Q: The target is a dodecin domain-containing protein from Mycobacterium: MADQPEVRSDKITVPQRMDANHVRALAMQKAQHKVRRGHRVADLQLGDSTPAGGDDVQWSFTYRVV

The starting binder is a nanobody, numbered sequentially along its chain: QWQLVESGGGLVQAGGSLRLSCTASGFSVSDHSFGWYRQTAGNEREWVAFIDIGGSTNYADSVKGRFTISRDNAKNTVYLQMNSLKPEDTAVYYCATFVISPNPNSDVITYWGQGTPVTVSS

Co-folded model of the target and the binder:
């Protein structure tokens, strides 16, 4: 069976430069809040980071819903 | 109501050691990830060390092998053990935790301590 899991893209703004593993943990939590009950986030991948004003840093990320 | 208080900073000779403490009130350190950060005048705060809920750790390259982050759930405290200190480690050290905001206008609520100054003399 050919199956195409739902891939989503999102962004998270954190208040300063942070360890990428800490940003990934926060991104996972943000994504979990958006996924329907009974589904979960898989394969979360951090992308690029960019300055977002002041000390803020915005990170892109993708994940699958399974 | 959530508060973080750092302590243990001071003046130390190069090559020496200090142990910083970050004591939480209003919540349990076992439920959160924590970071240590440091800042010199005129610069942004620099990440130093991270510990996740499961106890996995990571460190900035400049401190790997010298600094260790740990957690004591019974004392509700996160530690930074700093060994082999260098003058370049001189900074105000902050502990922090970050949580996802329920407010749609921001992603993260930040909890910082007041900071504890560390001076490493040559």
């Amino acid at each position: 069976m050919a199956d195409q899991p739902e891939v989503r893209s999102d962004k998270i703004t954190v208040p300063q430069r942070m360890d990428a593993n800490h940003v990934r943990a926060l991104a996972m939590q943000k994504a979990q809040h958006k996924v329907r009950r009974g589904h979960r986030v898989a394969d979360l991948q951090l992308g690029d980071s960019t300055p977002a004003g002041g000390d803020d840093v915005q990170w892109s990320f993708t994940y699958r819903v399974v | 109501q959530w508060q973080l208080v750092e302590s243990g900073g001071g003046l130390v000779q190069a090559g020496g050691s200090l142990r910083l403490s970050c004591t939480a009130s209003g919540f349990s350190v076992s439920d959160h990830s924590f970071g240590w950060y440091r800042q010199t005048a005129g610069n942004e705060r620099e990440w130093v060390a991270f510990i996740d809920i499961g106890g996995s750790t990571n460190y900035a390259d400049s401190v790997k092998g010298r600094f260790t982050i740990s957690r004591d759930n019974a004392k509700n405290t996160v530690y930074l053990q700093m060994n082999s200190l260098k003058p370049e480690d001189t900074a105000v050290y902050y502990c922090a935790t970050f949580v996802i905001s329920p407010n749609p206008n921001s992603d993260v609520i930040t909890y910082w301590g007041q900071g504890t100054p560390v001076t490493v003399s040559s």

A: All structures and binding outcomes here are computed, not measured.

Q: Binder G54, in CDR2, has no lasting target contact. Is G54→W an improvement over the start, our first reference?

A: Yes, a predicted improvement, and it becomes the reference. Tryptophan lies against the target's helical A25, M28 and Q29, probably burying surface that glycine leaves exposed. Neighboring binder D52 and I53 also gain contacts, though some with target Q16 and D19 disappear.

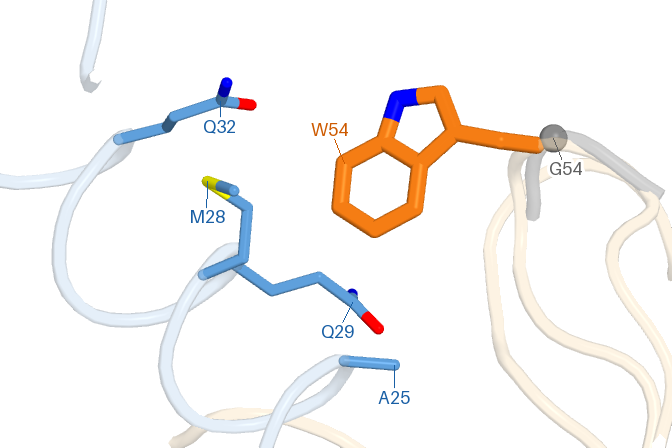
G54→W near target A25, M28, Q29 and Q32, with the old binder overlaid on the new pose (old side chain gray, new orange, target residues blue). Dashes in these pictures mark polar contacts in a single prediction; a bond that most other predictions lack is treated as absent in the text.

Q: Binder I100, in CDR3, touches target L26, Q29, K30 and H33. Would I100→V bind less well than the reference?

A: No, it is predicted to bind better, and is kept. Valine gives up only H33, while binder V108 gains target L26. The smaller side chain may let the loop settle closer.

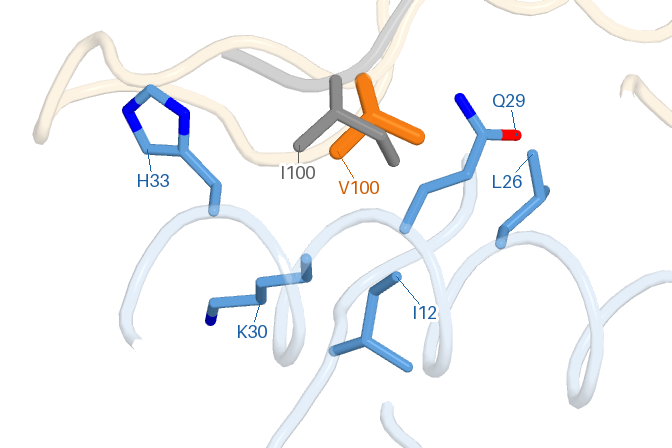
I100→V beside target L26, Q29, K30 and H33.

Q: In CDR2, binder N58 grazes target D19 and N21. In CDR3, F98 touches target M18, H22 and L26, P102 meets target H33, and S106 has no stable partner. Briefly: N58→D, F98→H, P102→I, S106→R and binding?

A: Together they improve predicted binding, and all four carry forward. D58 hydrogen-bonds to target H22, perhaps outweighing the like charge of target D19 nearby. H98 retains target M18 and L26, I102 retains target H33, and R106 skims target P15. No single change can be credited from this variant.

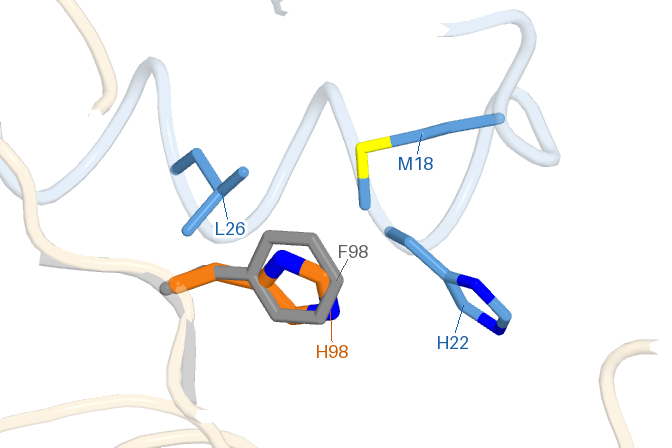
F98→H beside target M18, H22 and L26.

Q: Binder F50, in CDR2, rests on target H22 and A25, while binder D58, V100 and I102 meet that helix from H22 to H33. Is F50→Y with D58→G, V100→L and I102→Y an improvement?

A: No, it's a predicted step backward. Y50 trades target A25 for N21, G58 loses the hydrogen bond, L100 loses target K30, and Y102 stays on target H33. Any of these losses could contribute.

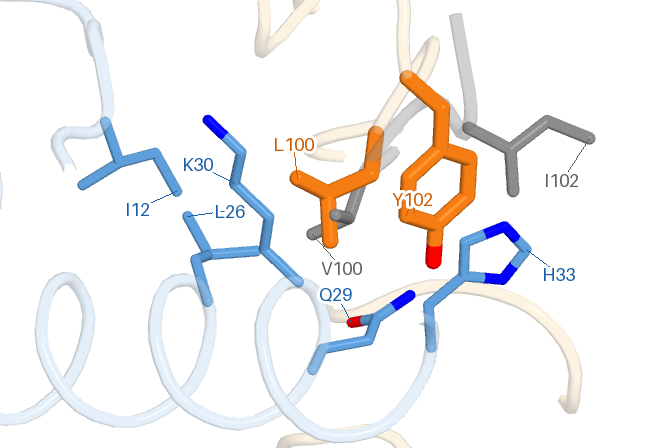
V100→L and I102→Y with target L26, Q29, K30 and H33.

Q: Binder W54 covers target A25, M28 and Q29. Would W54→T bind less well?

A: Yes, far less well in the prediction. Threonine holds no steady contact, and binder I53 loses target Q29. It seems too short to reach the helix.

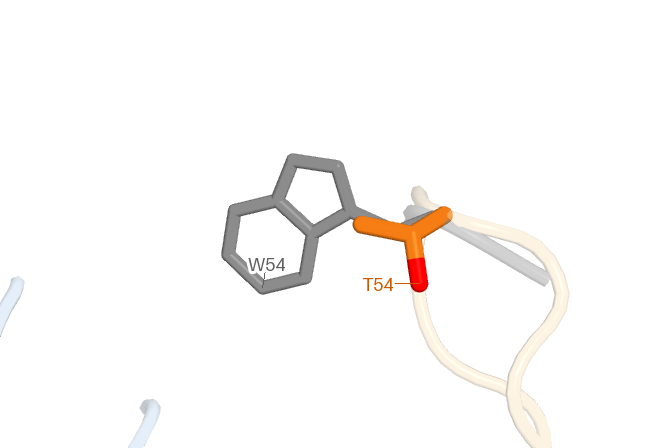
W54→T, with the old binder overlaid on the new pose.

Q: Binder D107, in CDR3, sits against target I12, T13 and K30, with a hydrogen bond to the T13 backbone and a salt bridge to K30. Briefly: D107→W and binding?

A: It greatly impairs predicted binding, leaving no reliable docking arrangement. A small carboxylate can link the target's strand and helix, which a bulky, neutral indole presumably cannot do.

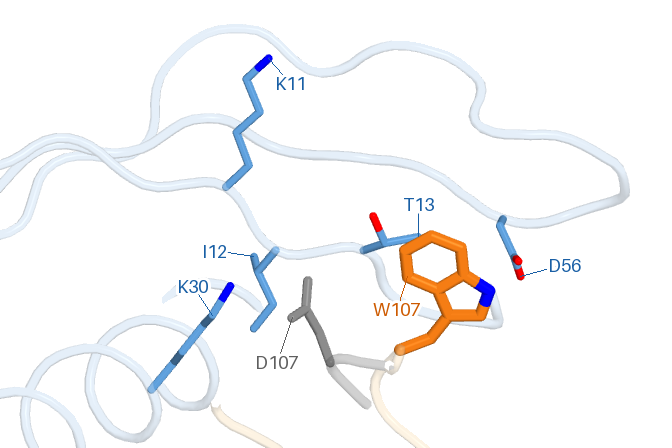
D107→W with target K11, I12, T13 and K30.

Q: Binder H98 touches target M18 and L26. Is H98→M an improvement?

A: No, it's a large predicted step backward, and the binder's placement becomes uncertain. Phenylalanine and histidine both fit here, so a flat ring may matter more than hydrophobicity.

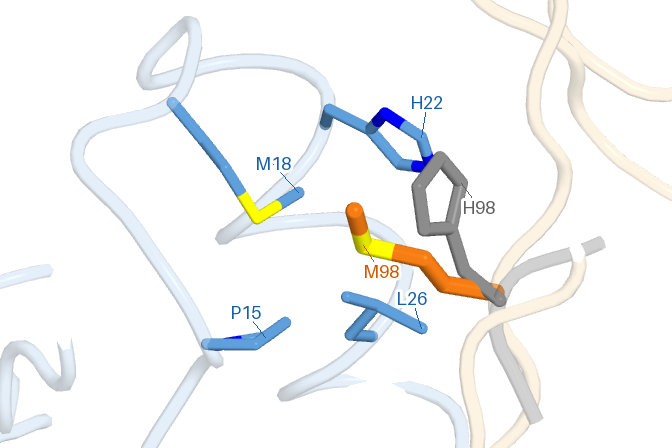
H98→M with target P15, M18, H22 and L26.

Q: Binder T110, in CDR3, only brushes target P15 and Q16. Would T110→I bind less well?

A: No, it is expected to bind about as well, so the reference stands. Isoleucine meets both residues more fully, but that extra contact apparently adds little.

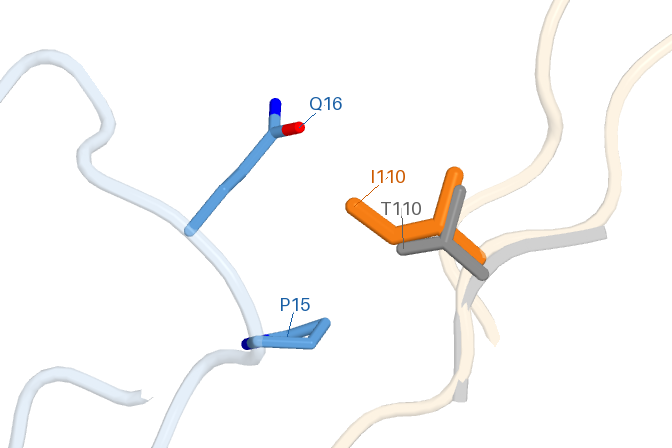
T110→I beside target P15 and Q16.

Q: Binder V108, in CDR3, nestles among target I12, V14, P15 and L26, while binder T110 skims target P15 and Q16. Briefly: V108→S plus T110→V and binding?

A: They severely impair predicted binding, and no dependable pose emerges. Since position 110 tolerates isoleucine, polar serine in a hydrophobic patch is the likelier cause, though it isn't isolated.

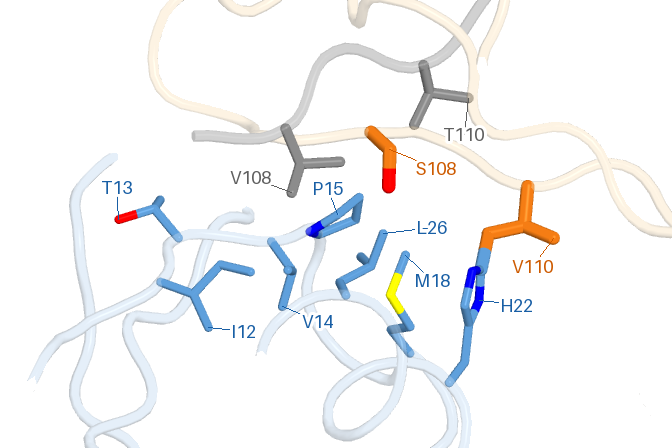
V108→S and T110→V with target I12, V14, P15 and L26.

Q: Binder D58 bonds to target H22, and D107 to target T13 and K30. Binder H98 and V108 share the hydrophobic patch around target L26. Is D58→Q with H98→V, D107→Y and V108→M an improvement?

A: No, predicted binding is far worse, with no trustworthy placement. Removing two carboxylates while reshaping the hydrophobic contacts probably disrupts too much, but the effects can't be separated.

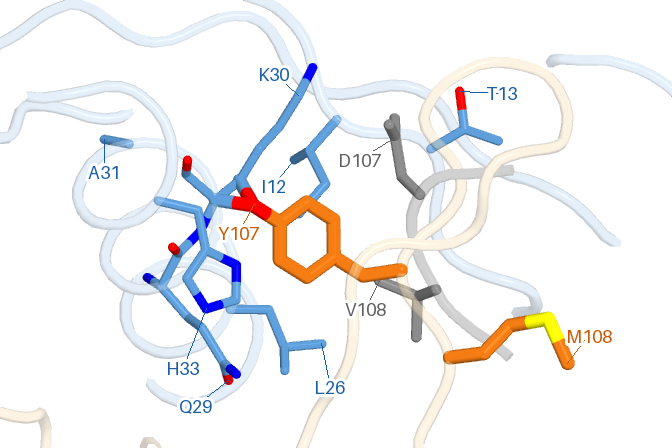
D107→Y and V108→M with target I12, T13, L26 and K30.

Q: Binder W54 spans target A25, M28 and Q29, and binder T110 grazes target P15 and Q16. Would W54→M with T110→A bind less well?

A: Yes, less well, as modelled. M54 finds no stable partner, and A110 only just reaches target P15. Contacts shift elsewhere too, with binder D58 gaining a hydrogen bond to target N21. Losing the broad indole is the likely cost.

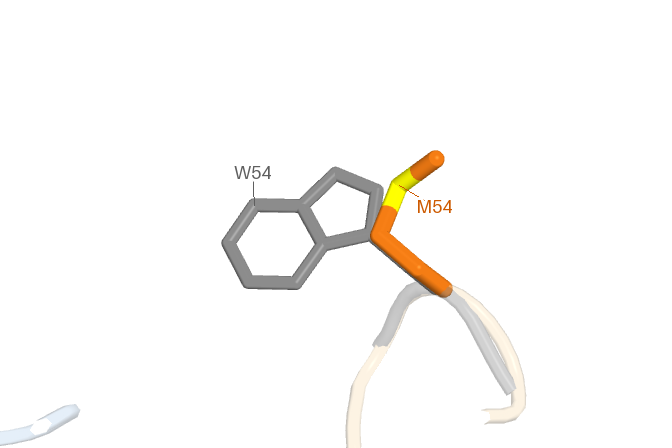
W54→M, with the old binder superimposed on the new pose.

Q: Binder D58 hydrogen-bonds to target H22, close to the target's acidic D19. Briefly: reverting with D58→N, and binding?

A: It impairs predicted binding. Asparagine loses that bond and merely brushes target D19 and N21, while binder W47 moves from target H22 to D19. This isolates a benefit of aspartate, probably as the better hydrogen-bond acceptor, despite the nearby negative charge.

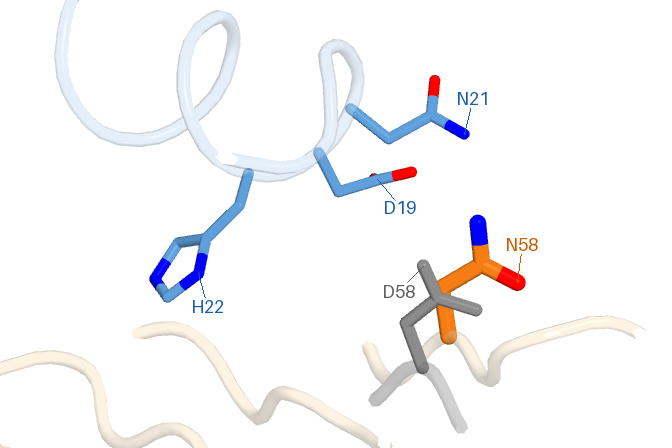
D58→N beside target D19, N21 and H22.

Q: Binder V100 touches target L26, Q29 and K30. Is V100→L alone an improvement?

A: No, it's a large predicted step backward. Leucine loses target L26, binder D58 its bond to target H22, and binder I102 its contact with target H33. Valine and isoleucine branch next to the backbone, a shape that may fit better. Why the earlier combination containing leucine suffers less is unclear.

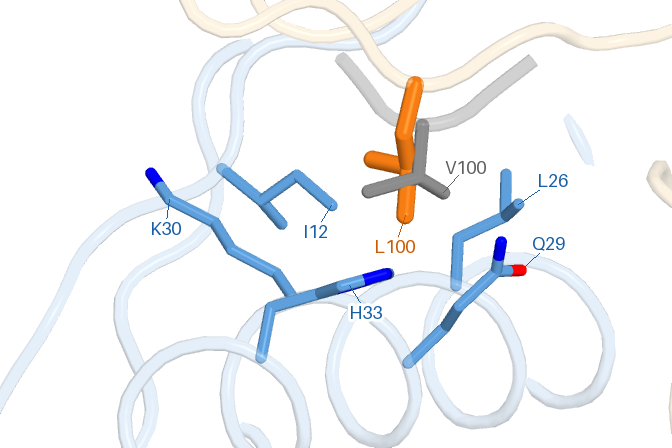
V100→L with target L26, Q29, K30 and H33.

Q: Binder F50 lies against target H22 and A25, and binder T110 lightly meets target P15 and Q16. Would F50→S with T110→M bind less well?

A: Yes, much less well by prediction, and the binder can't be placed with confidence. The missing aromatic ring is a plausible cause, though this pair doesn't isolate it.

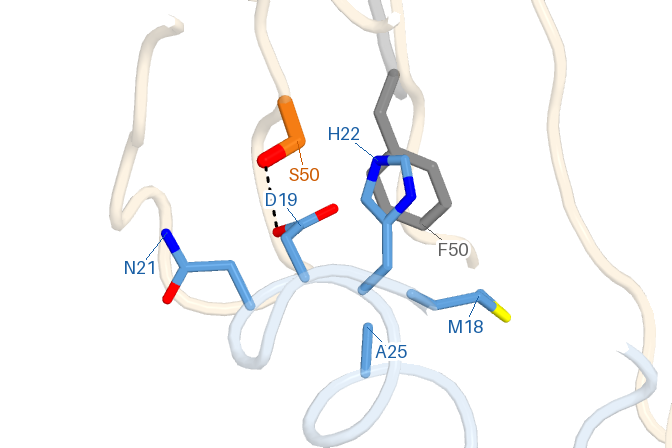
F50→S with target M18, D19, N21, H22 and A25.

Q: Briefly: F50→S alone, replacing that ring against target H22 and A25, and binding?

A: It sharply impairs predicted binding, again without a reliable pose. This change is enough by itself, probably because serine can't fill the space against the helix.

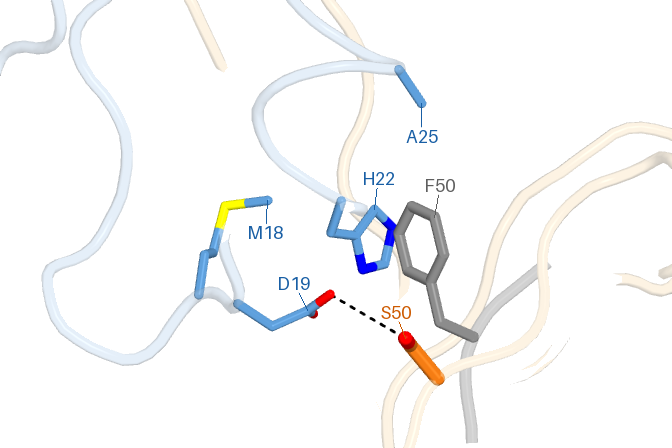
F50→S with target M18, D19, H22 and A25.

Q: Binder W54 rests on target A25, M28 and Q29. Is W54→M alone an improvement?

A: No, it's a large predicted step backward. Like glycine and threonine, methionine makes no lasting contact, suggesting this site needs a broad, rigid surface. The contacts don't explain why adding T110→A softens the loss.

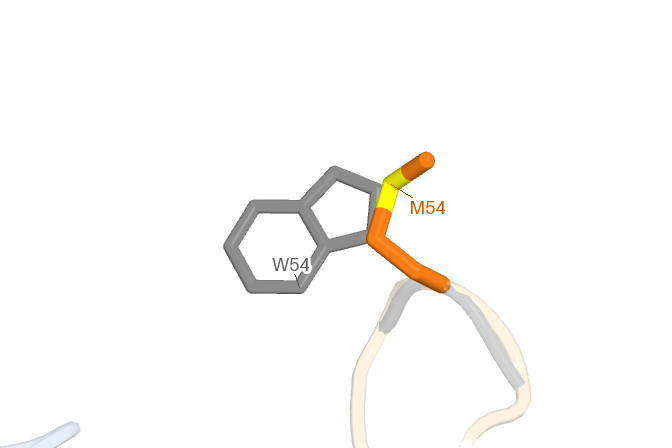
W54→M, with the old binder laid over the new pose.

Q: Binder S33, in CDR1, lightly touches target L26 and Q29. Would S33→K bind less well?

A: Yes, predicted binding is far weaker, with no clear docking position. A long, charged lysine may have no room so near the helix.

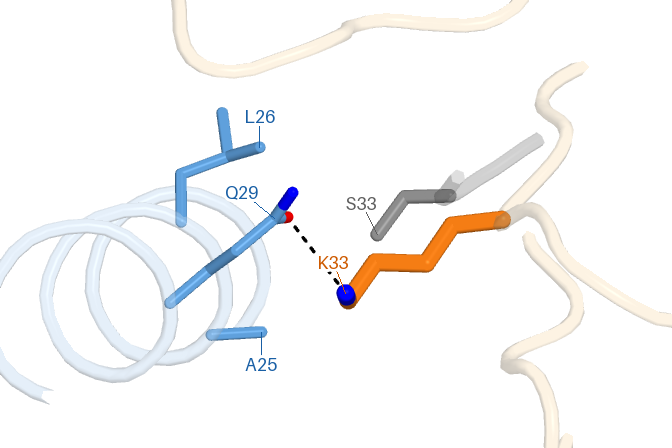
S33→K with target A25, L26 and Q29.

Q: Neither binder F34, in CDR1, nor S101, in CDR3, steadily contacts the target. Briefly: F34→H plus S101→T and binding?

A: They improve predicted binding and join the reference. H34 still has no stable contact, and T101 grazes target H33. Binder W54 loses target Q29, and binder D107 loses its packing against target T13 but keeps the backbone bond. These contacts don't explain the gain, and neither change can be credited alone.

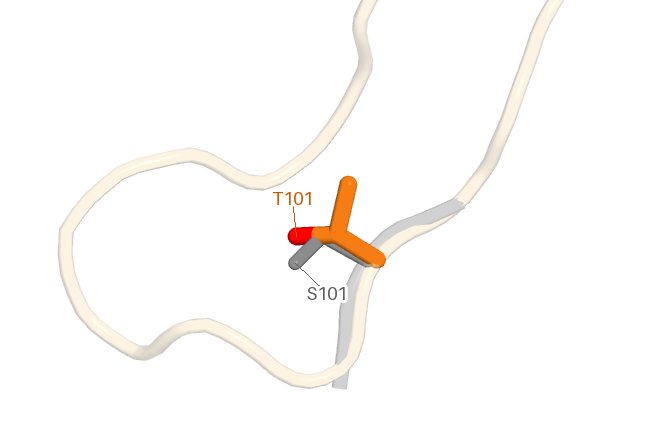
A close-up of S101→T.

Q: Which design is best overall?

A: That last variant, predicted to bind far better than the start, with a confidently modelled interface. It carries F34→H, G54→W, N58→D, F98→H, I100→V, S101→T, P102→I and S106→R.

Its sequence is: QWQLVESGGGLVQAGGSLRLSCTASGFSVSDHSHGWYRQTAGNEREWVAFIDIWGSTDYADSVKGRFTISRDNAKNTVYLQMNSLKPEDTAVYYCATHVVTINPNRDVITYWGQGTPVTVSS

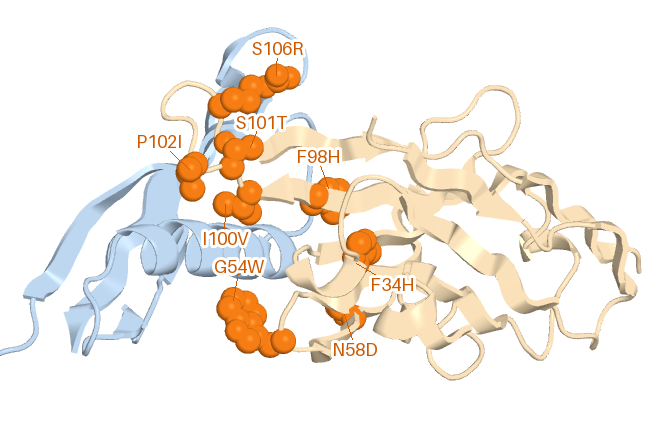
The final complex, with the target pale blue, the binder pale orange and side chains that differ from the start as orange spheres.

Q: What does this target want from a binder?

A: The predictions favor close coverage of its helix and the neighboring strand. In CDR2, that means aromatic F50 against target H22 and A25, broad W54 against target A25 and M28, and D58 hydrogen-bonding to target H22.

In CDR3, they favor a ring at 98 against target M18 and L26, compact valine at 100 against target L26, Q29 and K30, and aspartate at 107 linking the target's T13 backbone and K30. Hydrophobic V108 probably matters too, filling the patch of target I12, V14, P15 and L26. Binder T110 hydrogen-bonds to target Q16 in the final design, but that position looks more tolerant.

They argue against serine at binder position 50, smaller or flexible replacements at 54, methionine at 98, leucine at 100, bulky aromatics at 107 and lysine at 33. Shape appears to count for more than simply adding hydrophobic surface.